# Shaping a nanobody against a DinI-like protein

A tryptophan on one of the target's helices anchors this site, with nonpolar side chains, lysines and acidic residues around it. The target is the DinI-like protein Z3305/ECs2939 from prophage CP-933V of Escherichia coli O157:H7, and the binder is a 123-residue nanobody.

Target sequence: MRVEICIAKEKITKMPNGAVDALKEELTRRISKRYDDVEVIVKATSNDGLSVTRTADKDSAKTFVQETLKDTWESADEWFVR

Starting nanobody: QVQLVESGGGLVQPGGSLRLSCAASGFDISKYWMTWVRQAPGKGPEWIATIWAKRFISYDDSTKGRFTISRDNAKNTLYLQMTSLKPEDTALYYCAKEKFIGESDSGDGEDYRGPGTQVTVSS

Folding the sequences together gives this model.
Amino acid sequence: MRVEICIAKEKITKMPNGAVDALKEELTRRISKRYDDVEVIVKATSNDGLSVTRTADKDSAKTFVQETLKDTWESADEWFVR
Amino acid sequence: QVQLVESGGGLVQPGGSLRLSCAASGFDISKYWMTWVRQAPGKGPEWIATIWAKRFISYDDSTKGRFTISRDNAKNTLYLQMTSLKPEDTALYYCAKEKFIGESDSGDGEDYRGPGTQVTVSS
Repeated sequence: MRVEICIAKEKITKMPNGAVDALKEELTRRISKRYDDVEVIVKATSNDGLSVTRTADKDSAKTFVQETLKDTWESADEWFVR
Repeated sequence: QVQLVESGGGLVQPGGSLRLSCAASGFDISKYWMTWVRQAPGKGPEWIATIWAKRFISYDDSTKGRFTISRDNAKNTLYLQMTSLKPEDTALYYCAKEKFIGESDSGDGEDYRGPGTQVTVSS
């Protein structure tokens, strides 16, 4: 399963050093609780976006990934300790 | 209803200090990127600082070391501590809530800004 997270360039410039890598690690850990062979990729783009590919269950997987991203985003105090 | 109300602005001499407050209601500031922006007359908006988490804080280089962003989650309030103020810091200062990439198109997912508080640095 491949998860591509597109983050707008103006948001990327606001992220402290190591924050992108920490987000990738945390999302990989959470998504891996339900899906095998998870690859999380973060890209700087013009607009925010989310893509889930390389899975047979795209609709359910995308819903789970969207909810997981929201929960991760809302709980940064818990996992981003660098 | 989402609401942001800034306060603490005013007239201050060069070298002085101010603490701006941004009182939020209708959402939990601990769950969102919270940002301070300023805008001087005839200029575009300038990003100052963003806080998302205790250790997720970033600053624009022009004010780094003089301005400090913080928040009090219990009071749902964002702060900007400004020191060593210069005449070029004169601007309307406002706080903003930024939407998440995973947020829905409705409700708490919308970007929002307050009306701002004026800071004037003059002798």

All structures and binding effects here come from computer modelling, not measurement. Numbering runs sequentially along each chain, without an antibody scheme.

Initially, the binder's Trp33 (CDR1), Trp52 (CDR2) and Phe100 (CDR3) surround that tryptophan, target Trp73. CDR2 also follows the target from Ala76 to Arg82, while binder Glu98 pairs with target Lys14. Each mutant is compared with the baseline, meaning the best design so far, and every substitution is in the binder.

## Lysine 31 to glutamine, arginine 55 to tryptophan, phenylalanine 56 to methionine, isoleucine 101 to alanine

Upon these substitutions, the complex is predicted to form less readily. Position 31 lets go of target Glu74, position 55 loses its hydrogen bond to the target's Val81 backbone, and Met56 lacks phenylalanine's contacts with target Pro16 and Ala19. Ala101 trades target Asp48 for Lys11 and Trp73. The whole pose shifts, so blame is hard to assign, and the starting design remains the baseline.

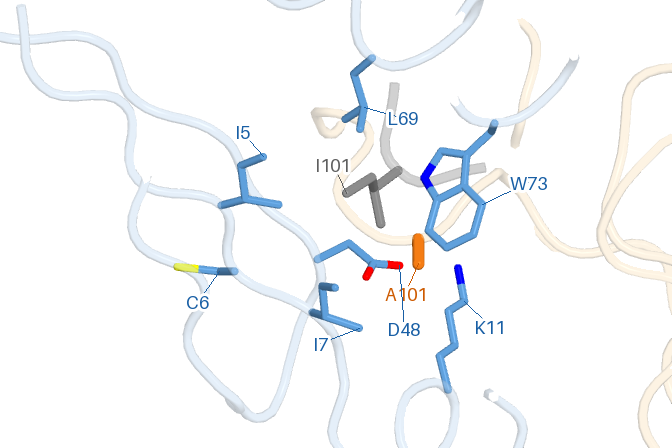
Isoleucine 101 to alanine, with the old side chain gray, the new one orange, and target residues including Ile7, Asp48 and Trp73 blue. These views use one predicted model apiece and draw its polar contacts as dashes; the description keeps to bonds found in a majority of the models.

## Tryptophan 33 to glutamate, lysine 54 to asparagine, lysine 99 to threonine, glutamate 103 to tryptophan

With this set, predicted affinity falls, and nothing is kept. The binder settles differently, and Trp103 reaches target Leu50, Gln66 and Leu69, where glutamate had no lasting partner. However, Trp33's broad contact with target Lys11, Lys14, Met15 and Trp73 shrinks to a hydrogen bond from Glu33 to Trp73. Losing that aromatic surface may outweigh the gain in CDR3.

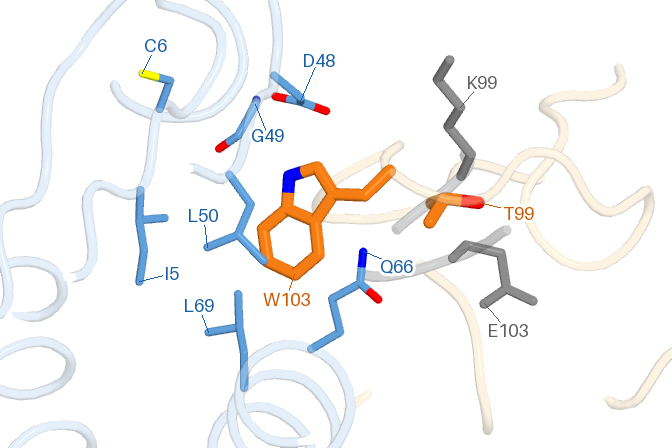
Glutamate 103 to tryptophan and lysine 99 to threonine, with target Asp48, Leu50 and Leu69, and the old binder overlaid on the new pose.

## Lysine 54 to arginine, phenylalanine 56 to glutamate, glycine 102 to alanine, glutamate 103 to leucine

Once these are introduced, the modelled interaction weakens, so the baseline stands. Leu103 finds target Leu69 and Lys70 in an altered pose, but Glu56 abandons the target patch of Met15, Pro16, Ala19 and Phe80. A carboxylate is costly to strip of water and probably suits this nonpolar surface poorly.

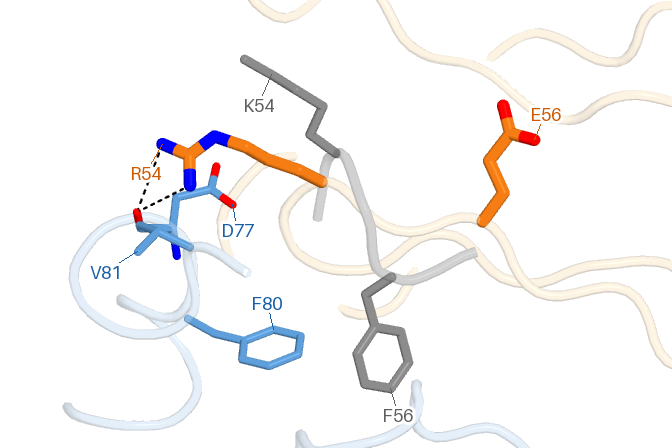
Phenylalanine 56 to glutamate and lysine 54 to arginine near target Asp77, Phe80 and Val81, with the old binder superimposed on the new pose.

## Lysine 54 to arginine, phenylalanine 56 to alanine, glutamate 103 to leucine, serine 106 to glycine

Upon these changes, the complex is predicted to form slightly more readily, and all four enter the baseline. Lys54 held target Asp77 only through its backbone, whereas Arg54 adds a salt bridge, although framework Arg71 loses its own. Ala56 retains target Phe80, Leu103 meets target Leu50, and position 106 stays out of contact.

The previous mutant also carries Arg54 and Leu103, so the difference between the two lies at positions 56, 102 or 106.

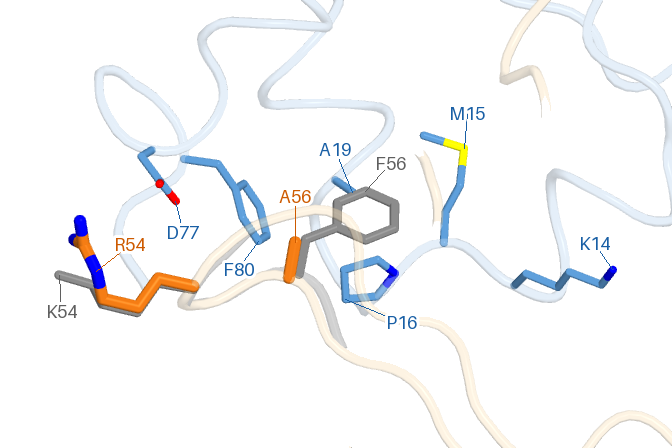
Phenylalanine 56 to alanine and lysine 54 to arginine beside target Pro16, Asp77 and Phe80.

## Tryptophan 33 to phenylalanine, alanine 53 to serine, arginine 54 to lysine, glutamate 110 to leucine

With these substitutions, computed affinity drops, and the mutant is set aside. The smaller ring at 33 keeps target Met15 and Trp73 but no longer reaches Lys11 or Lys14. Lys54 gives up the salt bridge to target Asp77. Either loss could matter, and Ser53 touching Asp77 and Leu110 grazing Lys14 apparently do not compensate.

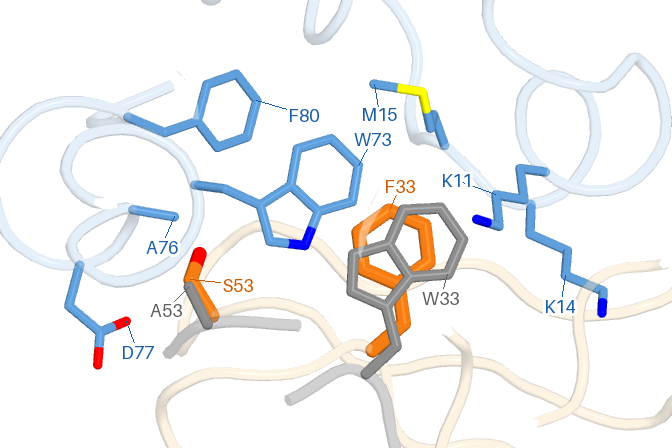
Tryptophan 33 to phenylalanine and alanine 53 to serine, with target Lys14, Met15, Trp73 and Asp77.

## Tryptophan 33 to glutamine, threonine 50 to tyrosine, alanine 56 to methionine, serine 58 to asparagine

Once these are in place, the predicted interaction is about the same, leaving the baseline unchanged. Gln33 keeps only target Trp73, but Tyr50 covers target Lys14, Met15 and Pro16, where threonine merely brushed Lys14. Met56 and Asn58 also reach Pro16. Larger CDR2 side chains may be replacing what Trp33 supplied.

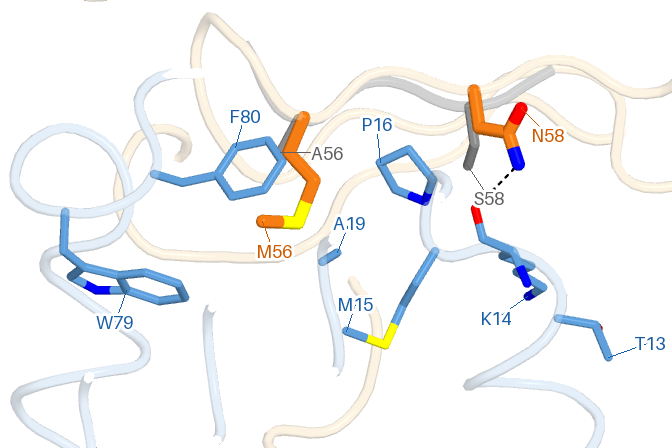
Alanine 56 to methionine and serine 58 to asparagine near target Lys14, Pro16, Ala19 and Phe80.

## Phenylalanine 100 to leucine

Upon changing phenylalanine 100 to leucine, the complex is expected to form about as readily, and phenylalanine stays. Leucine retains target Trp73 and picks up Lys70, while losing Ile7, Met15, Leu23 and a backbone hydrogen bond to Lys11. This lone substitution suggests that a nonpolar side chain against Trp73 suffices here, aromatic or not.

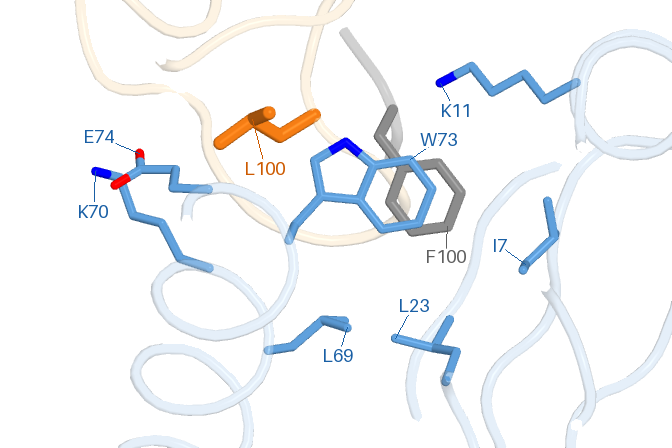
Phenylalanine 100 to leucine among target Ile7, Lys11, Lys70 and Trp73.

## Arginine 55 to tryptophan

With arginine 55 changed to tryptophan, predicted affinity stays roughly where it was, and the substitution is not adopted. Arginine touched target Val81, while the indole spreads across Phe80, Val81 and Arg82, and the residue bonds to Val81's backbone. Meanwhile binder Trp52 loses its hydrogen bond to target Trp73 and Arg54 its salt bridge, so gains and losses may cancel.

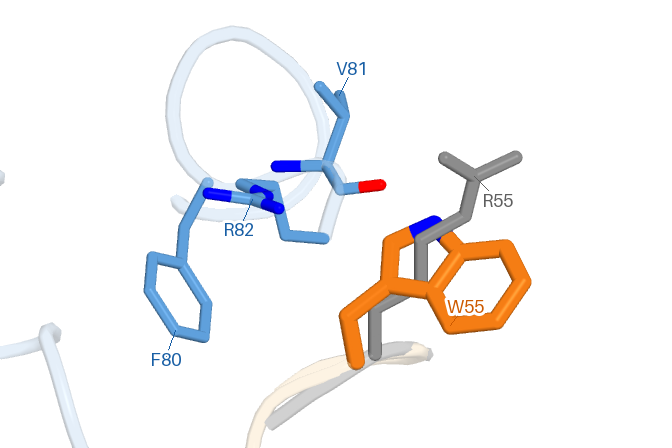
Arginine 55 to tryptophan against target Phe80, Val81 and Arg82.

## Lysine 31 to arginine, tryptophan 33 to phenylalanine, phenylalanine 100 to leucine, isoleucine 101 to leucine

Once these are introduced, the modelled interaction persists essentially unaltered, as does the baseline. Arg31 rests on target Glu74 as lysine did, and Phe33 again misses target Lys11 and Lys14. Leu100 holds target Ile7 and Trp73, while Leu101 adds target Ile5 and Ile7. That extra nonpolar contact could offset the smaller ring at 33.

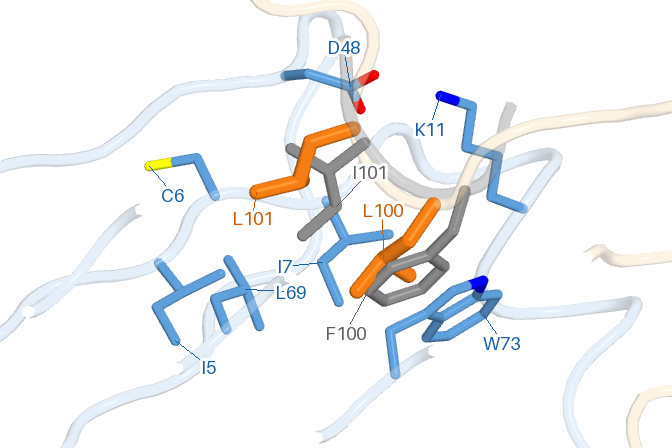
Phenylalanine 100 to leucine and isoleucine 101 to leucine, with target Ile5, Ile7, Leu69 and Trp73.

## Tyrosine 32 to alanine, alanine 56 to isoleucine, phenylalanine 100 to leucine, glycine 102 to asparagine

Upon these substitutions, the complex is predicted to form about as readily, and none carries forward. Position 32 has no stable partner before or after. Ile56 adds target Pro16, Leu100 keeps target Ile7 and Trp73, and Asn102 preserves glycine's backbone hydrogen bond to target Asp48. Such modest changes fit a neutral result.

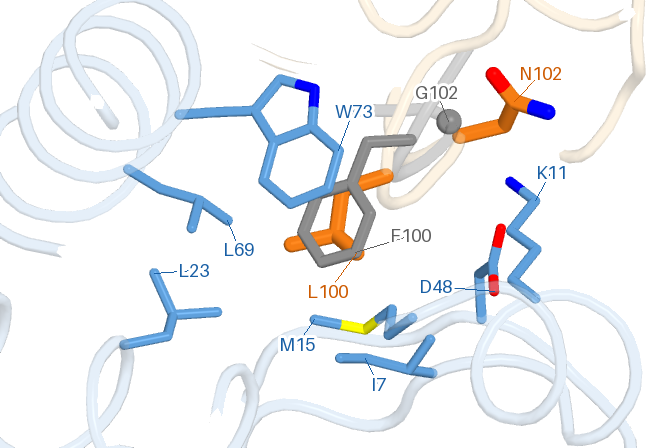
Phenylalanine 100 to leucine and glycine 102 to asparagine near target Ile7, Asp48 and Trp73.

## Tryptophan 33 to phenylalanine, alanine 53 to asparagine, serine 58 to threonine, isoleucine 101 to leucine

With this combination, computed affinity falls, so it is dropped. Asn53 leaves target Ala76 and hydrogen-bonds to Asp77, while binder Arg54 loses both its backbone bond and its salt bridge to that aspartate. The new bond may displace a more useful arrangement. Phe33 also covers less of the target, whereas Thr58 gains target Pro16 and Leu101 keeps isoleucine's partners.

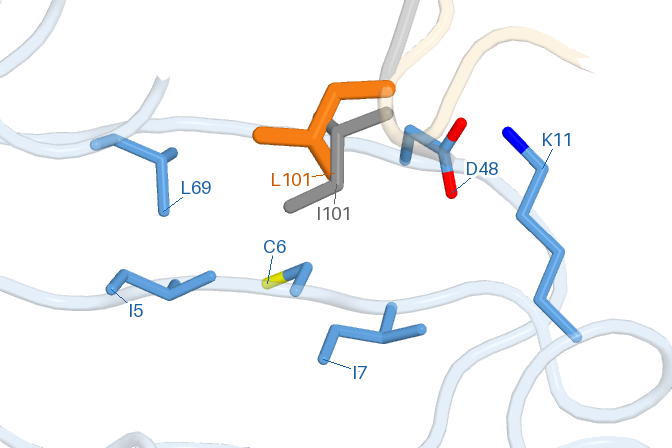
Isoleucine 101 to leucine beside target Ile7, Asp48 and Leu69.

## Tryptophan 52 to isoleucine

Once tryptophan 52 becomes isoleucine, the predicted interaction strengthens, making this the baseline. Isoleucine keeps target Met15 and Trp73 but gives up Ala76, Trp79 and the hydrogen bond to Trp73's backbone. Those local contacts do not explain the gain. It may come from adjustments elsewhere, since binder Arg71 regains its salt bridge to target Asp77 and Phe100 moves onto target Lys70 and Glu74.

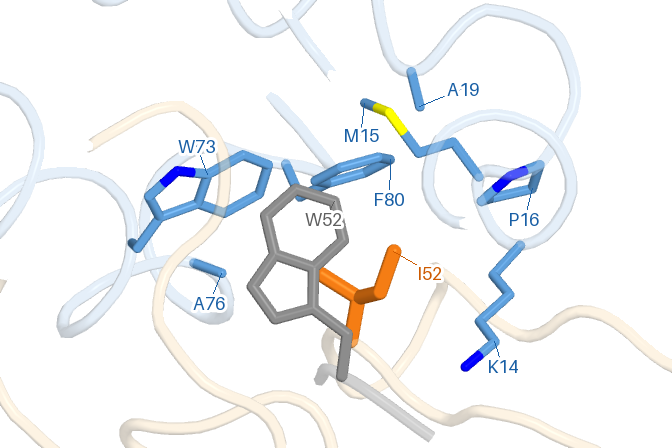
Tryptophan 52 to isoleucine, with target Met15, Trp73 and Ala76.

## Phenylalanine 100 to leucine, glycine 102 to asparagine, serine 104 to aspartate, aspartate 108 to serine

Upon these CDR3 substitutions, the complex is expected to form less readily, and the baseline holds. Leu100 exchanges target Lys70 and Glu74 for Ile7 and Lys11, which binder Ile101 loses, so the neighbours may be competing. Asn102 bonds to target Asp48 through its backbone, but position 104 leaves target Gly49. Ser108 swaps a salt bridge with target Lys70 for a hydrogen bond to Glu74.

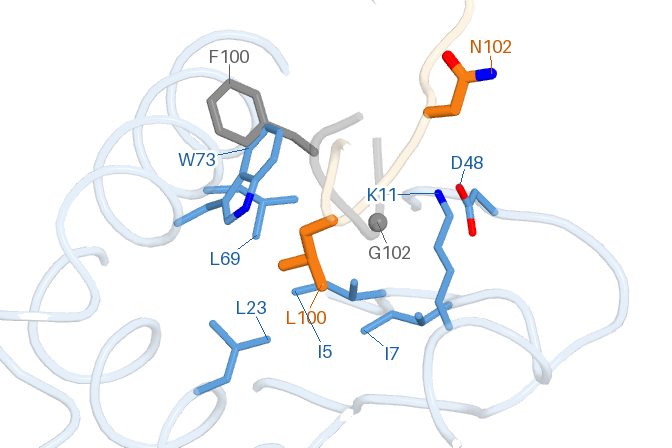
Phenylalanine 100 to leucine and glycine 102 to asparagine among target Ile7, Lys11, Asp48 and Trp73.

## Alanine 53 to serine, beside Ile52

With alanine 53 changed to serine, predicted affinity declines, so alanine stays. Serine keeps target Ala76, Asp77 and Phe80 and even adds a hydrogen bond to Phe80's backbone. That bond may not repay the cost of taking a hydroxyl out of water. The salt bridge from binder Glu98 to target Lys14 also disappears.

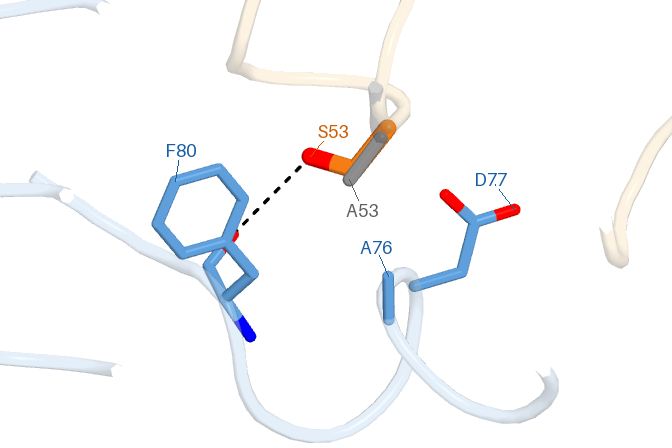
Alanine 53 to serine against target Ala76, Asp77 and Phe80.

## Isoleucine 52 to tryptophan, serine 58 to threonine, aspartate 105 to proline, aspartate 108 to serine

Once these are introduced, the modelled interaction strengthens greatly, and the mutant becomes the baseline. The restored Trp52 now hydrogen-bonds to the backbone of target Lys14. Beyond isoleucine's partners, target Met15 and Trp73, it touches Pro16, Ala19, Ala76, Trp79 and Phe80. Thr58 gives up serine's bond to the Lys14 backbone and lies against Lys14 and Pro16, possibly freeing that backbone for the indole.

Pro105 and Ser108 only skim the target, though proline may stiffen CDR3, and losing Asp108 removes a negative charge near target Glu74 along with a salt bridge to Lys70. Since isoleucine did better than tryptophan in the earlier background, the gain probably depends on these accompanying substitutions.

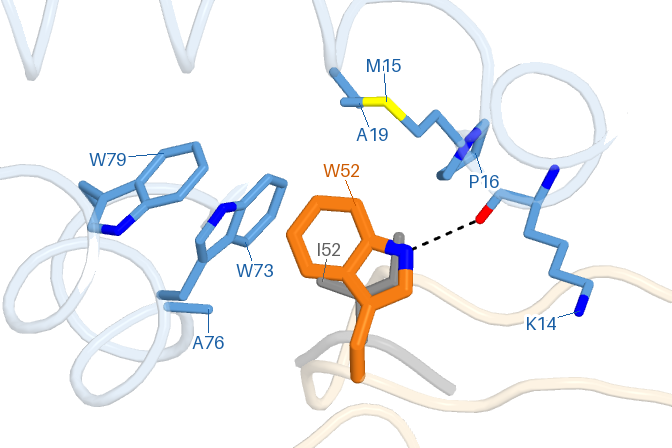
Isoleucine 52 to tryptophan among target Lys14, Met15, Pro16, Trp73 and Trp79.

## Lysine 31 to arginine, arginine 55 to glutamate, glycine 102 to asparagine, glycine 109 to serine

Upon these changes, the complex is predicted to form far less readily, and they are discarded. The charges look reasonable: Glu55 removes a like-charge pairing with target Arg82, and Arg31 bridges to target Glu74, albeit near Lys70. Positions 102 and 109 keep their contacts. However, binder Trp52 loses target Pro16 and switches its hydrogen bond from Lys14 back to Trp73, which may contribute to the drop.

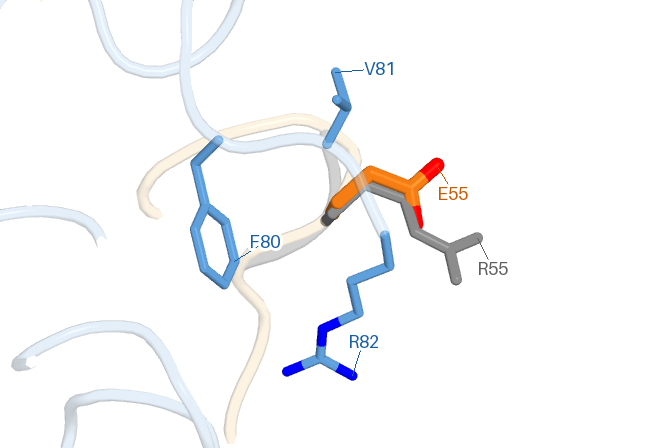
Arginine 55 to glutamate beside target Phe80, Val81 and Arg82.

## Tyrosine 32 to histidine, tryptophan 33 to methionine, arginine 54 to lysine, proline 105 to glutamine

With this set, computed affinity falls, and the baseline is retained. Lys54 again lacks arginine's salt bridge to target Asp77, Met33 trades target Lys14 for Lys11, and binder Trp52 loses its bond to Lys14. Positions 32 and 105 have little contact either way, making 33 and 54 the likelier causes.

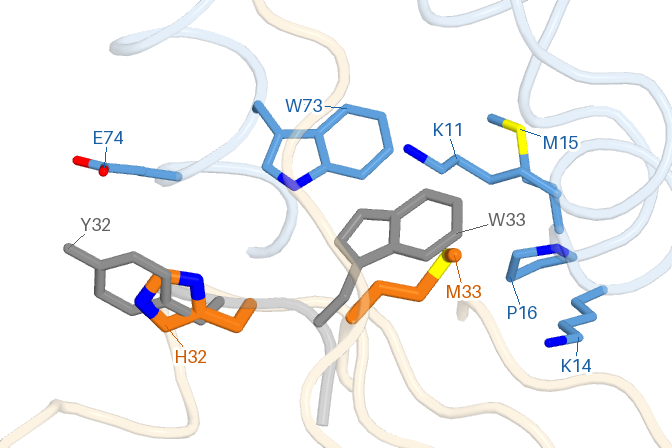
Tryptophan 33 to methionine and tyrosine 32 to histidine near target Lys14, Met15, Trp73 and Glu74.

## Alanine 53 to serine, beside Trp52

Once alanine 53 becomes serine in this background, the predicted interaction weakens sharply, and alanine is kept. Position 53 still touches target Ala76 and Asp77, but neighbouring Trp52 loses target Met15 and its bond to Lys14. A small polar addition seems enough to disturb how CDR2 sits.

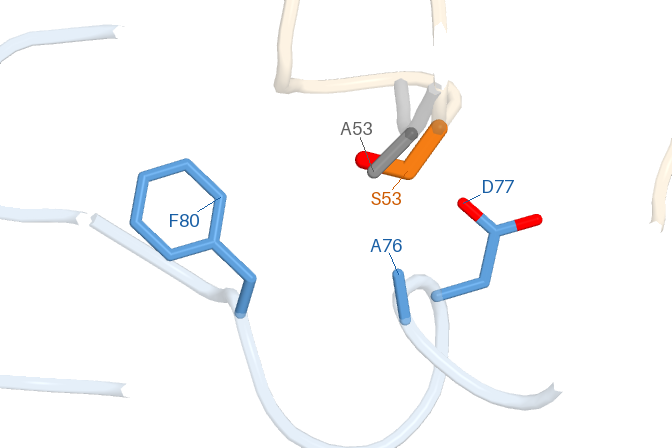
Alanine 53 to serine, with target Ala76, Asp77 and Phe80.

## Threonine 50 to tryptophan

Upon changing threonine 50 to tryptophan, the complex is expected to form much less readily, so threonine stays. Trp50 adds target Lys11 to the existing Lys14 contact, but binder Trp33 loses target Lys14 and Met15, and Lys31 leaves target Glu74. The new indole probably crowds Trp33. That would fit the tolerance of Tyr50 earlier, when position 33 held a smaller glutamine.

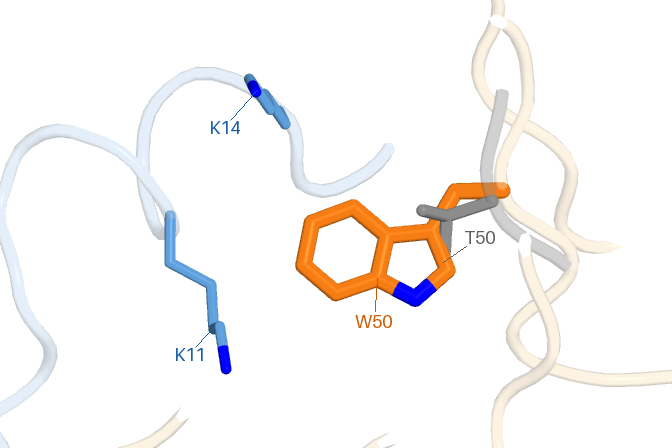
Threonine 50 to tryptophan next to target Lys11 and Lys14.

## What this target wants from a binder

The best design is the mutant that restores Trp52 alongside Thr58, Pro105 and Ser108, while inheriting Arg54, Ala56, Leu103 and Gly106. It is predicted to bind far better than the start, with a confidently modelled interface.

Final nanobody: QVQLVESGGGLVQPGGSLRLSCAASGFDISKYWMTWVRQAPGKGPEWIATIWARRAITYDDSTKGRFTISRDNAKNTLYLQMTSLKPEDTALYYCAKEKFIGLSPGGSGEDYRGPGTQVTVSS

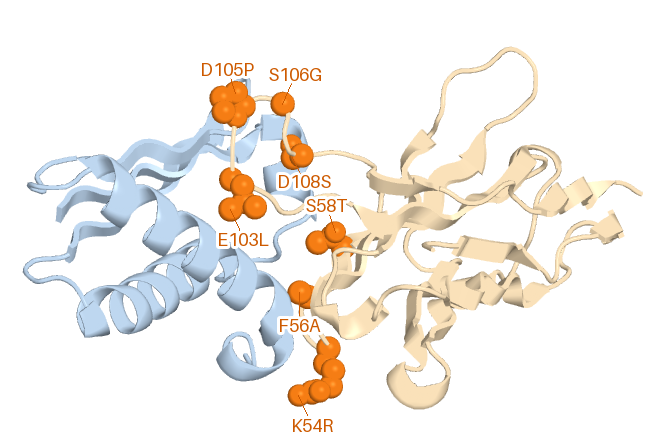
The final complex, with the target pale blue, the binder pale orange and side chains that differ from the start as orange spheres.

The predictions favor nonpolar side chains around target Met15 and Trp73, supplied by binder Trp33, Trp52, Phe100 and Ile101. Leucine can serve at 100, at least in one background. Position 52 also depends on context: isoleucine is preferred earlier, but the best result has tryptophan bonded to the target's Lys14 backbone, with Thr58 nearby.

Around that core, they favor Arg54 and Arg71 facing target Asp77, and Glu98 facing target Lys11 and Lys14. Alanine is preferred at 53. Nonpolar residues appear to suit 56 and 103, although those substitutions, like Arg54, are only tested in combinations.

The predictions argue most directly against serine at 53 and against tryptophan at 50 beside Trp33. Glutamate at 33, 55 or 56 and a return to lysine at 54 occur only in poorer mutants, always with other changes. An added contact is worth judging by what it costs its neighbours.